# Mutating a helical minibinder against a centlein-like protein

The target, a centlein-like protein from Clupeocephala (possibly a single domain of it): MSSKDDPRILEEQVKSLSDELMQCQADKEFVWSLWKRLQVANPDLTQAVSLVVEREKHKAELKDRKVLEILQSKDYKIQELEQKVTGQQQEINSLVQRTTADGEIALMKEELTALREQLLHKNQELKIEMVSTTVRNNRESSVPSASLHMLRECRSELRARETEVNT

The starting minibinder, 73 residues long: SRRRRLRRLLRELKRKRREKIDELEELAERLEVLLERSDDDDEESEEIRRTAEEILEAIEEMKRRFEEFEERT

In silico complex, binder last:
């Protein structure tokens, strides 16, 4: 808390400024009364002076208005650019989300490739095993139907996964 | 609250001080233009110019006093 917020200090400042204002008002009234006496003494001169001063005030007001118009134009441009920056940030956020999703799809494709390689190796192993079993069991037995059923299930699962990835 | 009222009053008094300083500056501008345009040699015109110069000096002293006071507050 600043000591300037103390009510006693604020009361002192108010009184000091009020006294100064009273003196300033009296001084202002005196010097302006002298101007009025000059107006009576030489009205043509004082009127000419007043017209010059009025013209300069009008010129200053026009310049101030032009500055305000320029500031308003710049403010509109800033608002337009702020909207563009916000839109670009939203677009960047969307692209980041898509890039992340694309990475997940790539990992799923690698997994599918690994599963296909496993299936091919299993098929080769089963093919070699069926040939060997046939030579050993030439009098009996057939290739177990469970093995054939397993191959069909693996193939069906692989197709289902391929459909999921490609959709 | 009393603190809020005192701050509002202080702002109002400072605004009124600025207004009175602006009125003094307007008169100073009029007197400067008067001195530039006054060339007549008669006694009345010389008295008007002398009066205008004295008023300008008084206004500058008033402004100097305000600057000193503002620095202290």
């Amino acid at each position: 808390m600043s000591s300037k917020d103390d009510p006693r200090i604020l009361e002192e400042q108010v009184k000091s400024l009020s006294d100064e204002l009273m003196q300033c008002q009296a001084d202002k009234e005196f010097v302006w009364s002298l101007w009025k006496r000059l107006q009576v003494a030489n009205p043509d001169l004082t009127q000419a002076v007043s017209l010059v001063v009025e013209r300069e005030k009008h010129k200053a007001e026009l310049k101030d208005r032009k500055v305000l118009e320029i500031l308003q134009s710049k403010d509109y441009k800033i608002q337009e650019l702020e909207q563009k920056v916000t839109g670009q940030q939203q677009e960047i956020n969307s692209l980041v989300q898509r890039t992340t999703a694309d990475g997940e799809i790539a990992l799923m494709k690698e997994e599918l490739t690994a599963l296909r390689e496993q299936l091919l190796h299993k098929n080769q192993e089963l093919k070699i095993e069926m040939v060997s079993t046939t030579v050993r069991n030439n009098r009996e037995s057939s290739v177990p139907s469970a093995s054939l059923h397993m191959l069909r299930e693996c193939r069906s699962e692989l197709r289902a996964r391929e459909t999921e990835v490609n959709t | 609250s009393r603190r809020r009222r005192l701050r509002r009053l202080l702002r109002e008094l400072k605004r009124k001080r600025r207004e009175k300083i602006d009125e003094l500056e307007e008169l100073a501008e009029r007197l400067e233009v008067l001195l530039e345009r006054s060339d007549d040699d008669d006694e009345e015109s010389e008295e008007i110019r002398r009066t205008a110069e004295e008023i300008l000096e008084a206004i500058e002293e008033m402004k100097r006093r305000f600057e000193e006071f503002e620095e202290r507050t």

The site was almost entirely helical. Along it, the target presented hydrophobic residues such as Val14, Leu17, Leu21, Val31, Trp32 and Trp35, interspersed with charged ones such as Glu11, Glu20, Asp27 and Lys28. The binder's first helix ran the length of this surface, and its second helix added further contacts.

Every structure described here, and every gain, loss or tie, was computed rather than measured. Each step mutated the current lead, the best binder up to that point, and was compared with it.

## Step 1: Lys20Asn

Lys20, in the binder's first helix, packed against target Leu21, Cys24 and Gln25 and hydrogen-bonded to Gln25. It also lay near target Lys28. Lys20Asn was a predicted improvement and became the current lead. Asn20 kept the Cys24 contact and formed a hydrogen bond to Lys28. Replacing a repulsion between positive charges with a polar partnership probably accounted for the gain.

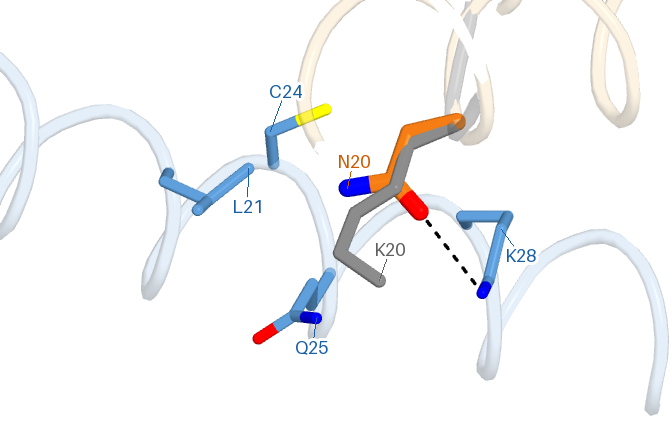
Lys20Asn, with the old side chain in gray, the new one in orange and target Leu21, Cys24, Gln25 and Lys28 in blue. The close-ups each come from a single predicted structure, whose polar contacts are dashed; only those that persist from model to model count as bonds in the text.

## Step 2: Lys16Asn and Leu31Ile

In the first helix, Lys16 rested on target Leu21 and Leu31 on target Trp35. With both mutations in the sequence, predicted affinity was far lower. The new residues kept those partners, but binder Glu23 and Glu26 lost their contacts with target Trp32. Asparagine and isoleucine both favor helices less than the residues they replaced, so either may have disturbed the fit.

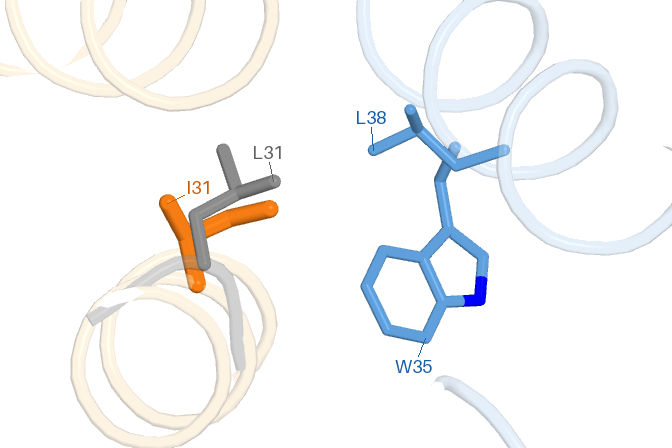
Leu31Ile beside target Trp35 and Leu38.

## Step 3: Phe69Lys

Phe69, near the end of the second helix, lay against target Leu17 and Glu20. When Phe69Lys was applied, modelled binding weakened. Lys69 touched only Glu20 and made no salt bridge with it. A flexible, positively charged side chain was perhaps a poor match for a spot bordered by leucine.

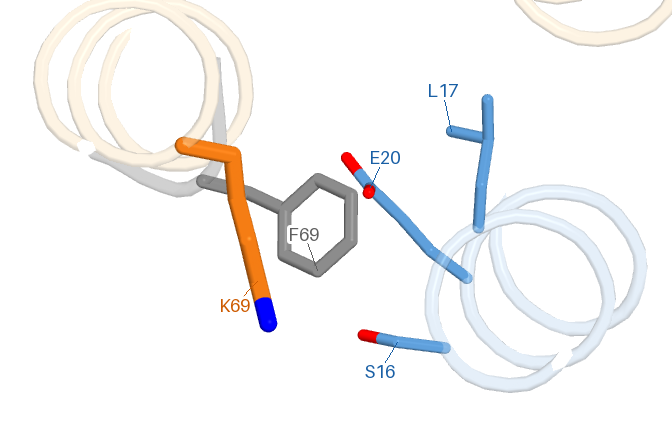
Phe69Lys with target Ser16, Leu17 and Glu20.

## Step 4: Leu6Glu

Leu6, early in the first helix, packed against target Pro7, Leu10 and Glu11. Leu6Glu was predicted to make the binder worse. Glu6 lost that packing and placed a negative charge near Glu11. The likely cost was the lost hydrophobic contact, compounded by repulsion.

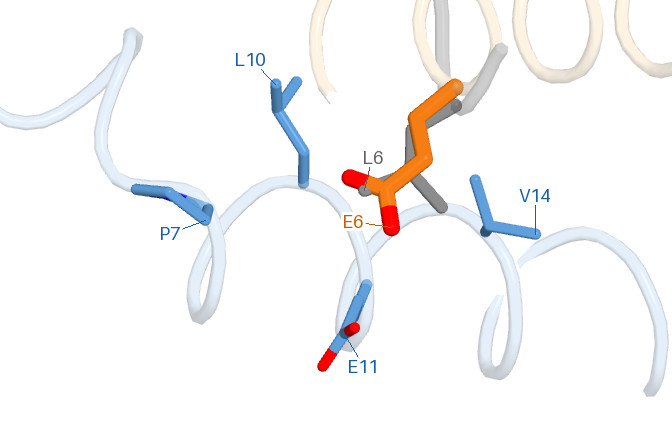
Leu6Glu with target Pro7, Leu10, Glu11 and Val14.

## Step 5: Lys14Tyr, Arg30Asn and Met62Lys

Lys14 only grazed target Leu17, and Met62, in the second helix, rested on target Asp27. Arg30 packed against target Trp32, Trp35 and Val53, with a hydrogen bond to Ser50 and a salt bridge to Glu54. The computed verdict was a probable impairment. Tyr14 packed on Leu17 and Lys62 formed a salt bridge with Asp27, but Asn30 retained only Trp35. Losing arginine's long reach may have outweighed those additions, although the mutations were not tested separately.

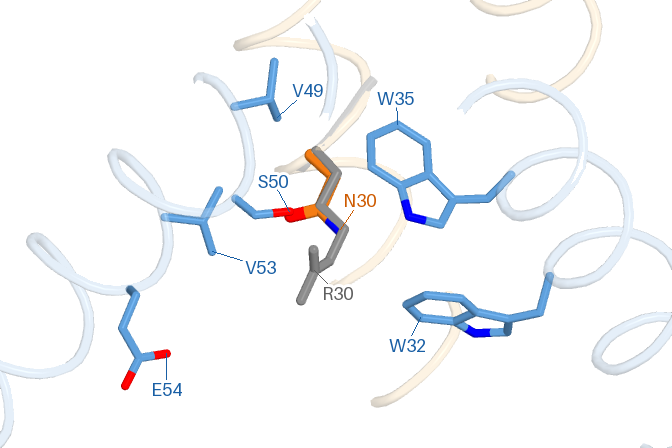
Arg30Asn with target Trp32, Trp35, Val49, Ser50, Val53 and Glu54.

## Step 6: Leu27Trp, Arg30Lys and Arg37Trp

Leu27 nestled among target Val31, Trp32 and Trp35, one helical turn from Arg30 and its polar network. Arg37 brushed target Leu45, Val49 and Val52. With all three replaced, expected affinity fell sharply. Binder Trp27 kept the leucine's partners, and Trp37 packed on target Ala48, Val49 and Val52, but Lys30 held only Trp35. Preserving the charge had not preserved arginine's contacts, and the bulky ring at position 27 may also have crowded its neighbors.

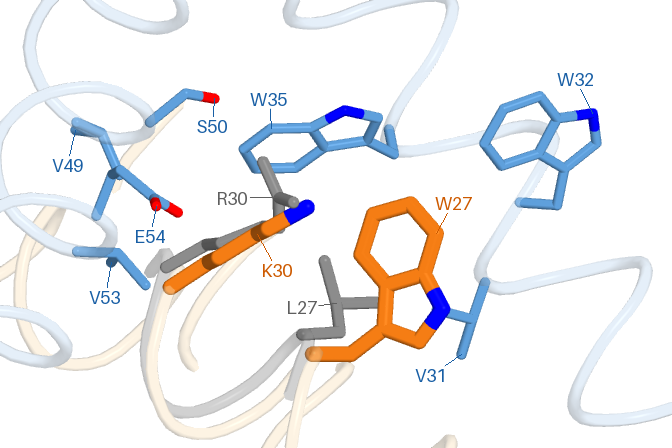
Arg30Lys and Leu27Trp with target Val31, Trp32, Trp35, Val49, Ser50, Val53 and Glu54.

## Step 7: Leu6Arg, Arg37Ser and Glu68Asp

Leu6 covered target Pro7, Leu10 and Glu11, Arg37 touched the target only lightly, and Glu68 had no lasting contact. The combination loosened binding in the model. Arg6 gained a salt bridge to Glu11 but gave up Pro7 and Leu10. Ser37 merely skimmed target Leu45, and Asp68 stayed clear. Together with step 4, this suggested that hydrophobic packing mattered more at position 6 than charge of either sign, though the accompanying mutations may have contributed.

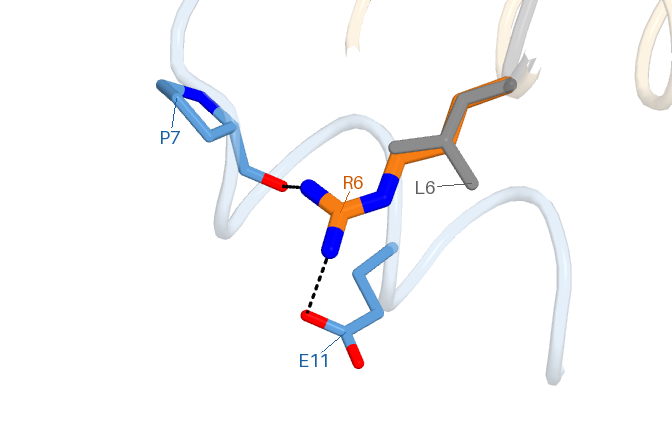
Leu6Arg with target Pro7 and Glu11, the old binder laid onto the new pose.

## Step 8: Arg2Leu, Leu27Val and Glu29Ala

Arg2 formed a salt bridge with target Glu11, Leu27 sat against target Val31, Trp32 and Trp35, and Glu29 leaned on target Val53. This variant was predicted to bind much worse. Leu2 lost the salt bridge, the shorter Val27 no longer reached Trp35, and Ala29 had no stable partner. Each mutation removed an interaction, so the losses plausibly added up.

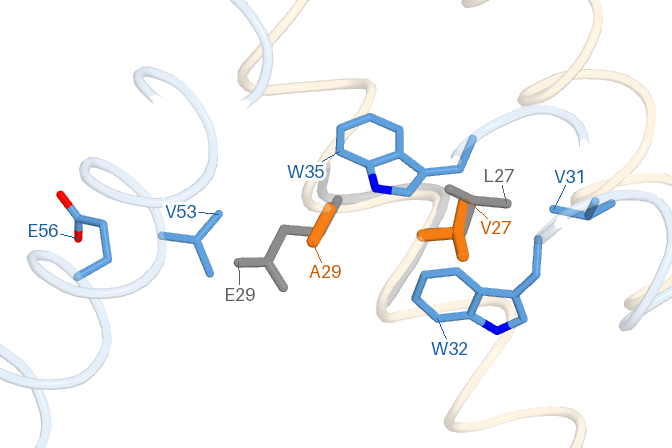
Leu27Val and Glu29Ala with target Val31, Trp32, Trp35, Val53 and Glu56.

## Step 9: Arg65Ala

Arg65, in the second helix, made a salt bridge with target Asp27. Arg65Ala was a predicted impairment. Ala65 made no lasting contact, and new packing elsewhere apparently did not compensate. This acidic stretch of the target seemed to favor a long, positive side chain.

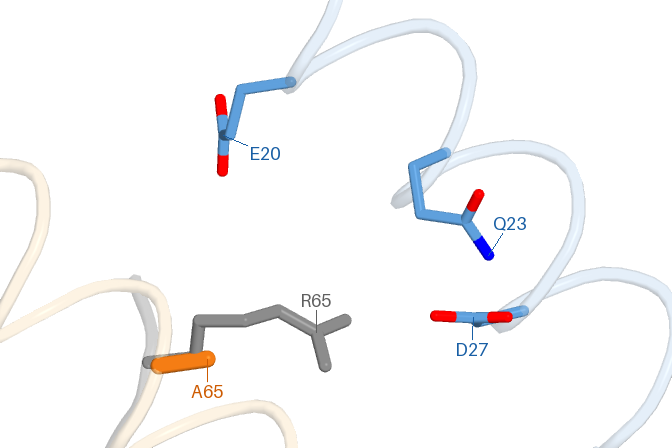
Arg65Ala with target Glu20, Gln23 and Asp27.

## Step 10: Arg3Pro and Phe69Gln

Arg3 hydrogen-bonded to the backbone of target Asp5, while Phe69 lay on target Leu17 and Glu20. With the pair in place, predicted affinity was essentially unchanged. Pro3 lost the hydrogen bond, and Gln69 kept only Glu20. Proline is often tolerated in a helix's first turn. Since Gln69 lost Leu17 just as Lys69 had, that contact alone did not explain step 3; a neutral residue may have fitted better, or Pro3 may have offset a loss.

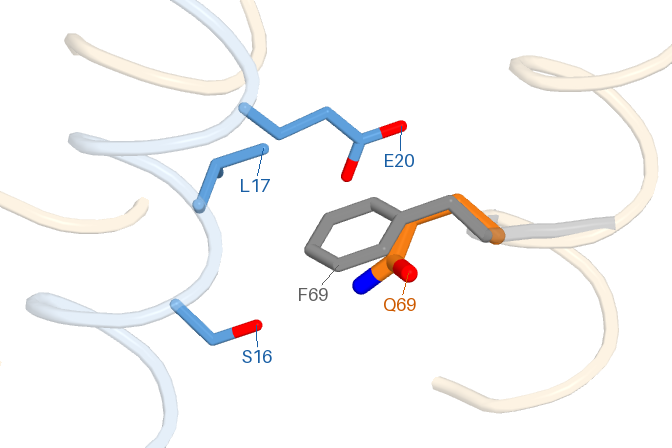
Phe69Gln with target Ser16, Leu17 and Glu20.

## Step 11: Lys14Arg, Leu27Lys and Val33Ile

Lys14 brushed target Leu17, Leu27 contacted target Val31, Trp32 and Trp35, and Val33 packed on target Val49 and Val52. When these mutations were applied, predicted binding weakened drastically. The complex could not be modelled reliably, so no new contacts could be assigned. Two of the changes were conservative, leaving the charge introduced into a hydrophobic patch at position 27 as the main suspect.

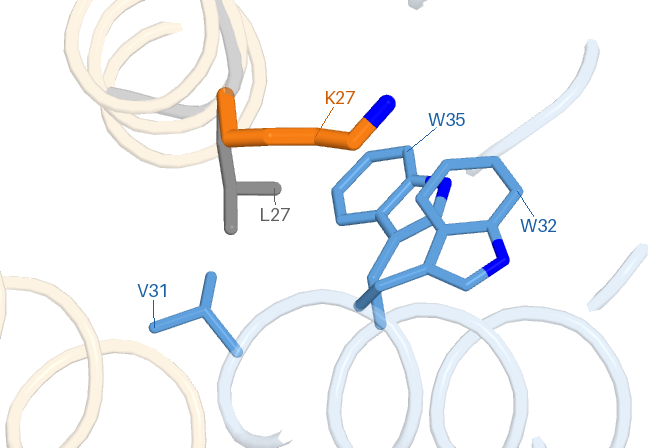
Leu27Lys with target Val31, Trp32 and Trp35.

## Step 12: Leu10Met and Ala58Ile

Binder Leu10 packed against target Gln13 and Val14, whereas Ala58, in the second helix, had no steady partner. The variant was predicted to bind about as well as the current lead, which stayed in place. Met10 kept both contacts and Ile58 reached target Val31. Other contacts with target Val14 and Trp32 disappeared, possibly cancelling any benefit.

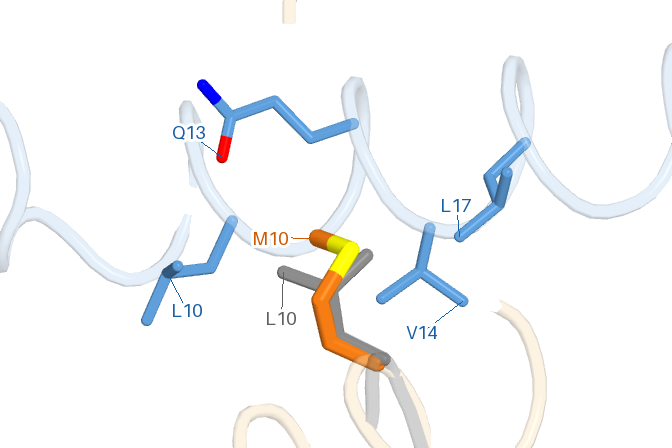
Leu10Met with target Leu10, Gln13, Val14 and Leu17.

## Step 13: Asn20Asp, Leu24Ser and Asp40Gly

Asn20 packed on target Cys24 and Lys28 and hydrogen-bonded to the lysine, which binder Leu24 also touched. Asp40 lay in a loop with no lasting target contact. The trio was a computed improvement and became the current lead. Asp20 formed a salt bridge with Lys28 and packed on target Gln25, Ser24 only skimmed the surface, and Gly40 stayed clear. The charge pairing was an appealing explanation, consistent with step 1, but no variant isolated it.

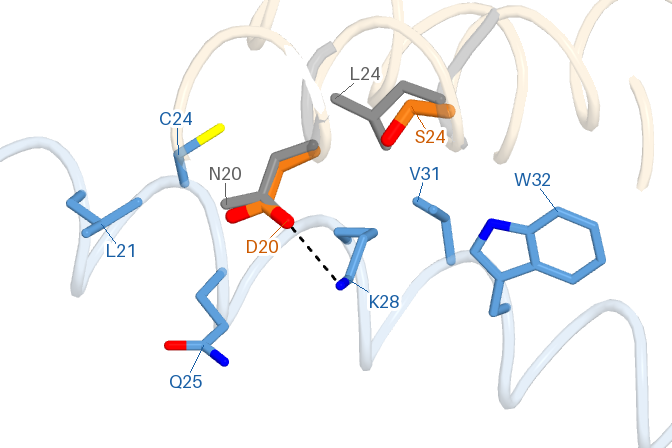
Asn20Asp and Leu24Ser with target Leu21, Cys24, Gln25, Lys28, Val31 and Trp32.

## Step 14: Ala58Ser

In the current lead, Ala58 lightly touched target Val31. With Ala58Ser in the sequence, predicted affinity stayed about level, and the mutation was not kept. Ser58 made the same glancing contact. Considered alongside step 12, this suggested a tolerant position at the edge of the interface.

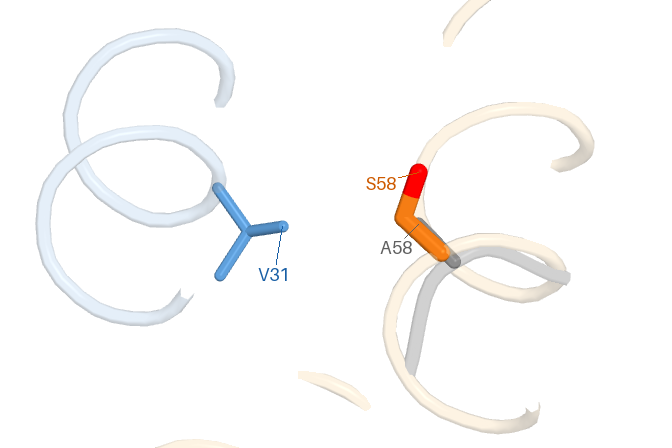
Ala58Ser beside target Val31.

## Step 15: Glu44Tyr

Glu44, early in the second helix, grazed target Asn42. Applying Glu44Tyr left modelled binding much as it was, so the current lead stood. Tyr44 hydrogen-bonded to the backbone of target Ala41, while binder Ile48 lost its packing on target Leu45. A peripheral hydrogen bond probably added little, since water could satisfy the same groups.

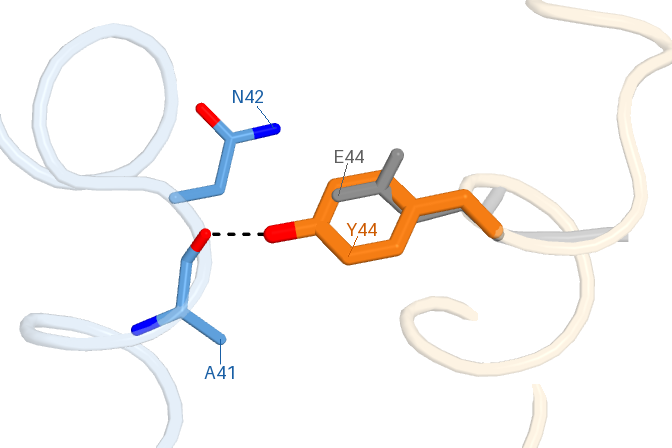
Glu44Tyr with target Ala41 and Asn42.

## Step 16: Leu13Ala

Leu13, in the first helix, packed against target Val14, Leu17 and Ser18. Leu13Ala was predicted to make the binder far worse. Ala13 reached only Leu17, and binder Leu6 slipped off target Pro7. Trimming the leucine to a methyl group likely left a gap in the hydrophobic seam between the helices.

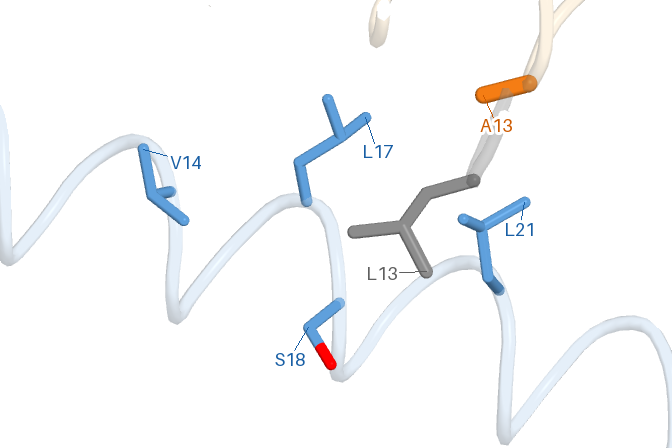
Leu13Ala with target Val14, Leu17, Ser18 and Leu21.

## Step 17: Leu10Met and Ile55Ala

Binder Leu10 rested on target Gln13 and Val14, and Ile55, in the second helix, on target Val31 and Leu34. The pair was a predicted improvement and became the current lead. Met10 kept its partners, while Ala55 retained only target Leu34. Binder Ile48 and Thr51 gained packing on target Leu38 and Leu34, respectively. The smaller residue at position 55 may have let the second helix settle closer. Leu10Met had also appeared in the neutral step 12, but neither mutation was tested alone.

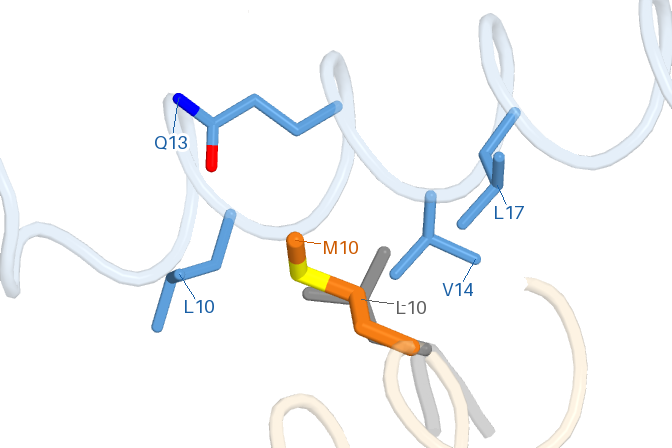
Leu10Met with target Leu10, Gln13, Val14 and Leu17.

## Step 18: Lys16Pro

Lys16, midway along the first helix, lay against target Leu21. With Lys16Pro in the sequence, predicted affinity was lower. Pro16 still touched Leu21, so the contacts did not explain the drop. Proline cannot donate a backbone hydrogen bond and probably strained the helix.

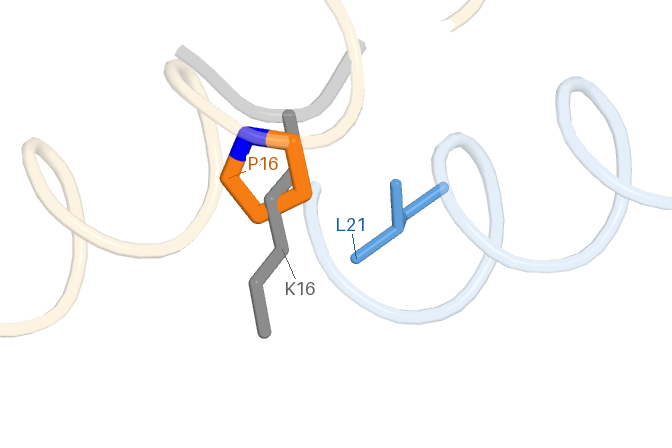
Lys16Pro beside target Leu21.

## What this target wants from a binder

The best design came from step 17 and carried Leu10Met, Lys20Asp (by way of asparagine), Leu24Ser, Asp40Gly and Ile55Ala. It had a confidently modelled interface and was predicted to bind far better than the starting design.

Its sequence: SRRRRLRRLMRELKRKRREDIDESEELAERLEVLLERSDGDDEESEEIRRTAEEALEAIEEMKRRFEEFEERT

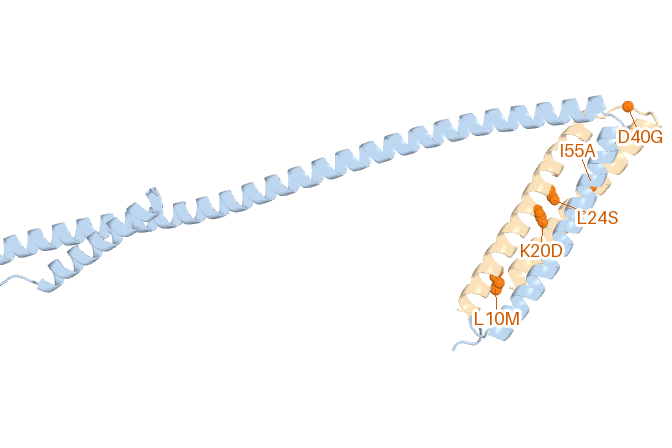
The whole final complex, with the target in pale blue, the binder in pale orange and the side chains that differ from the start as orange spheres.

The predictions favored a hydrophobic seam along the binder's first helix. Leu13, facing target Leu17 and Ser18, and Leu6, facing target Leu10, had the most direct support. Leu27, against target Val31, Trp32 and Trp35, also looked important: every variant replacing it fared much worse, though each carried other mutations.

Around that seam, the predictions favored complementary polar side chains: asparagine or aspartate at position 20 opposite target Lys28, and arginine at position 65 near target Glu20 and Asp27. Arg30 appeared worth keeping for its reach across target Trp35 and Val53. Alanine at position 55 with methionine at position 10 was favored as a pair, while positions 44 and 58 tolerated the changes tried.

The predictions argued against shrinking or charging the seam's leucines, placing lysine at position 20 or 69, and putting proline in the middle of the first helix.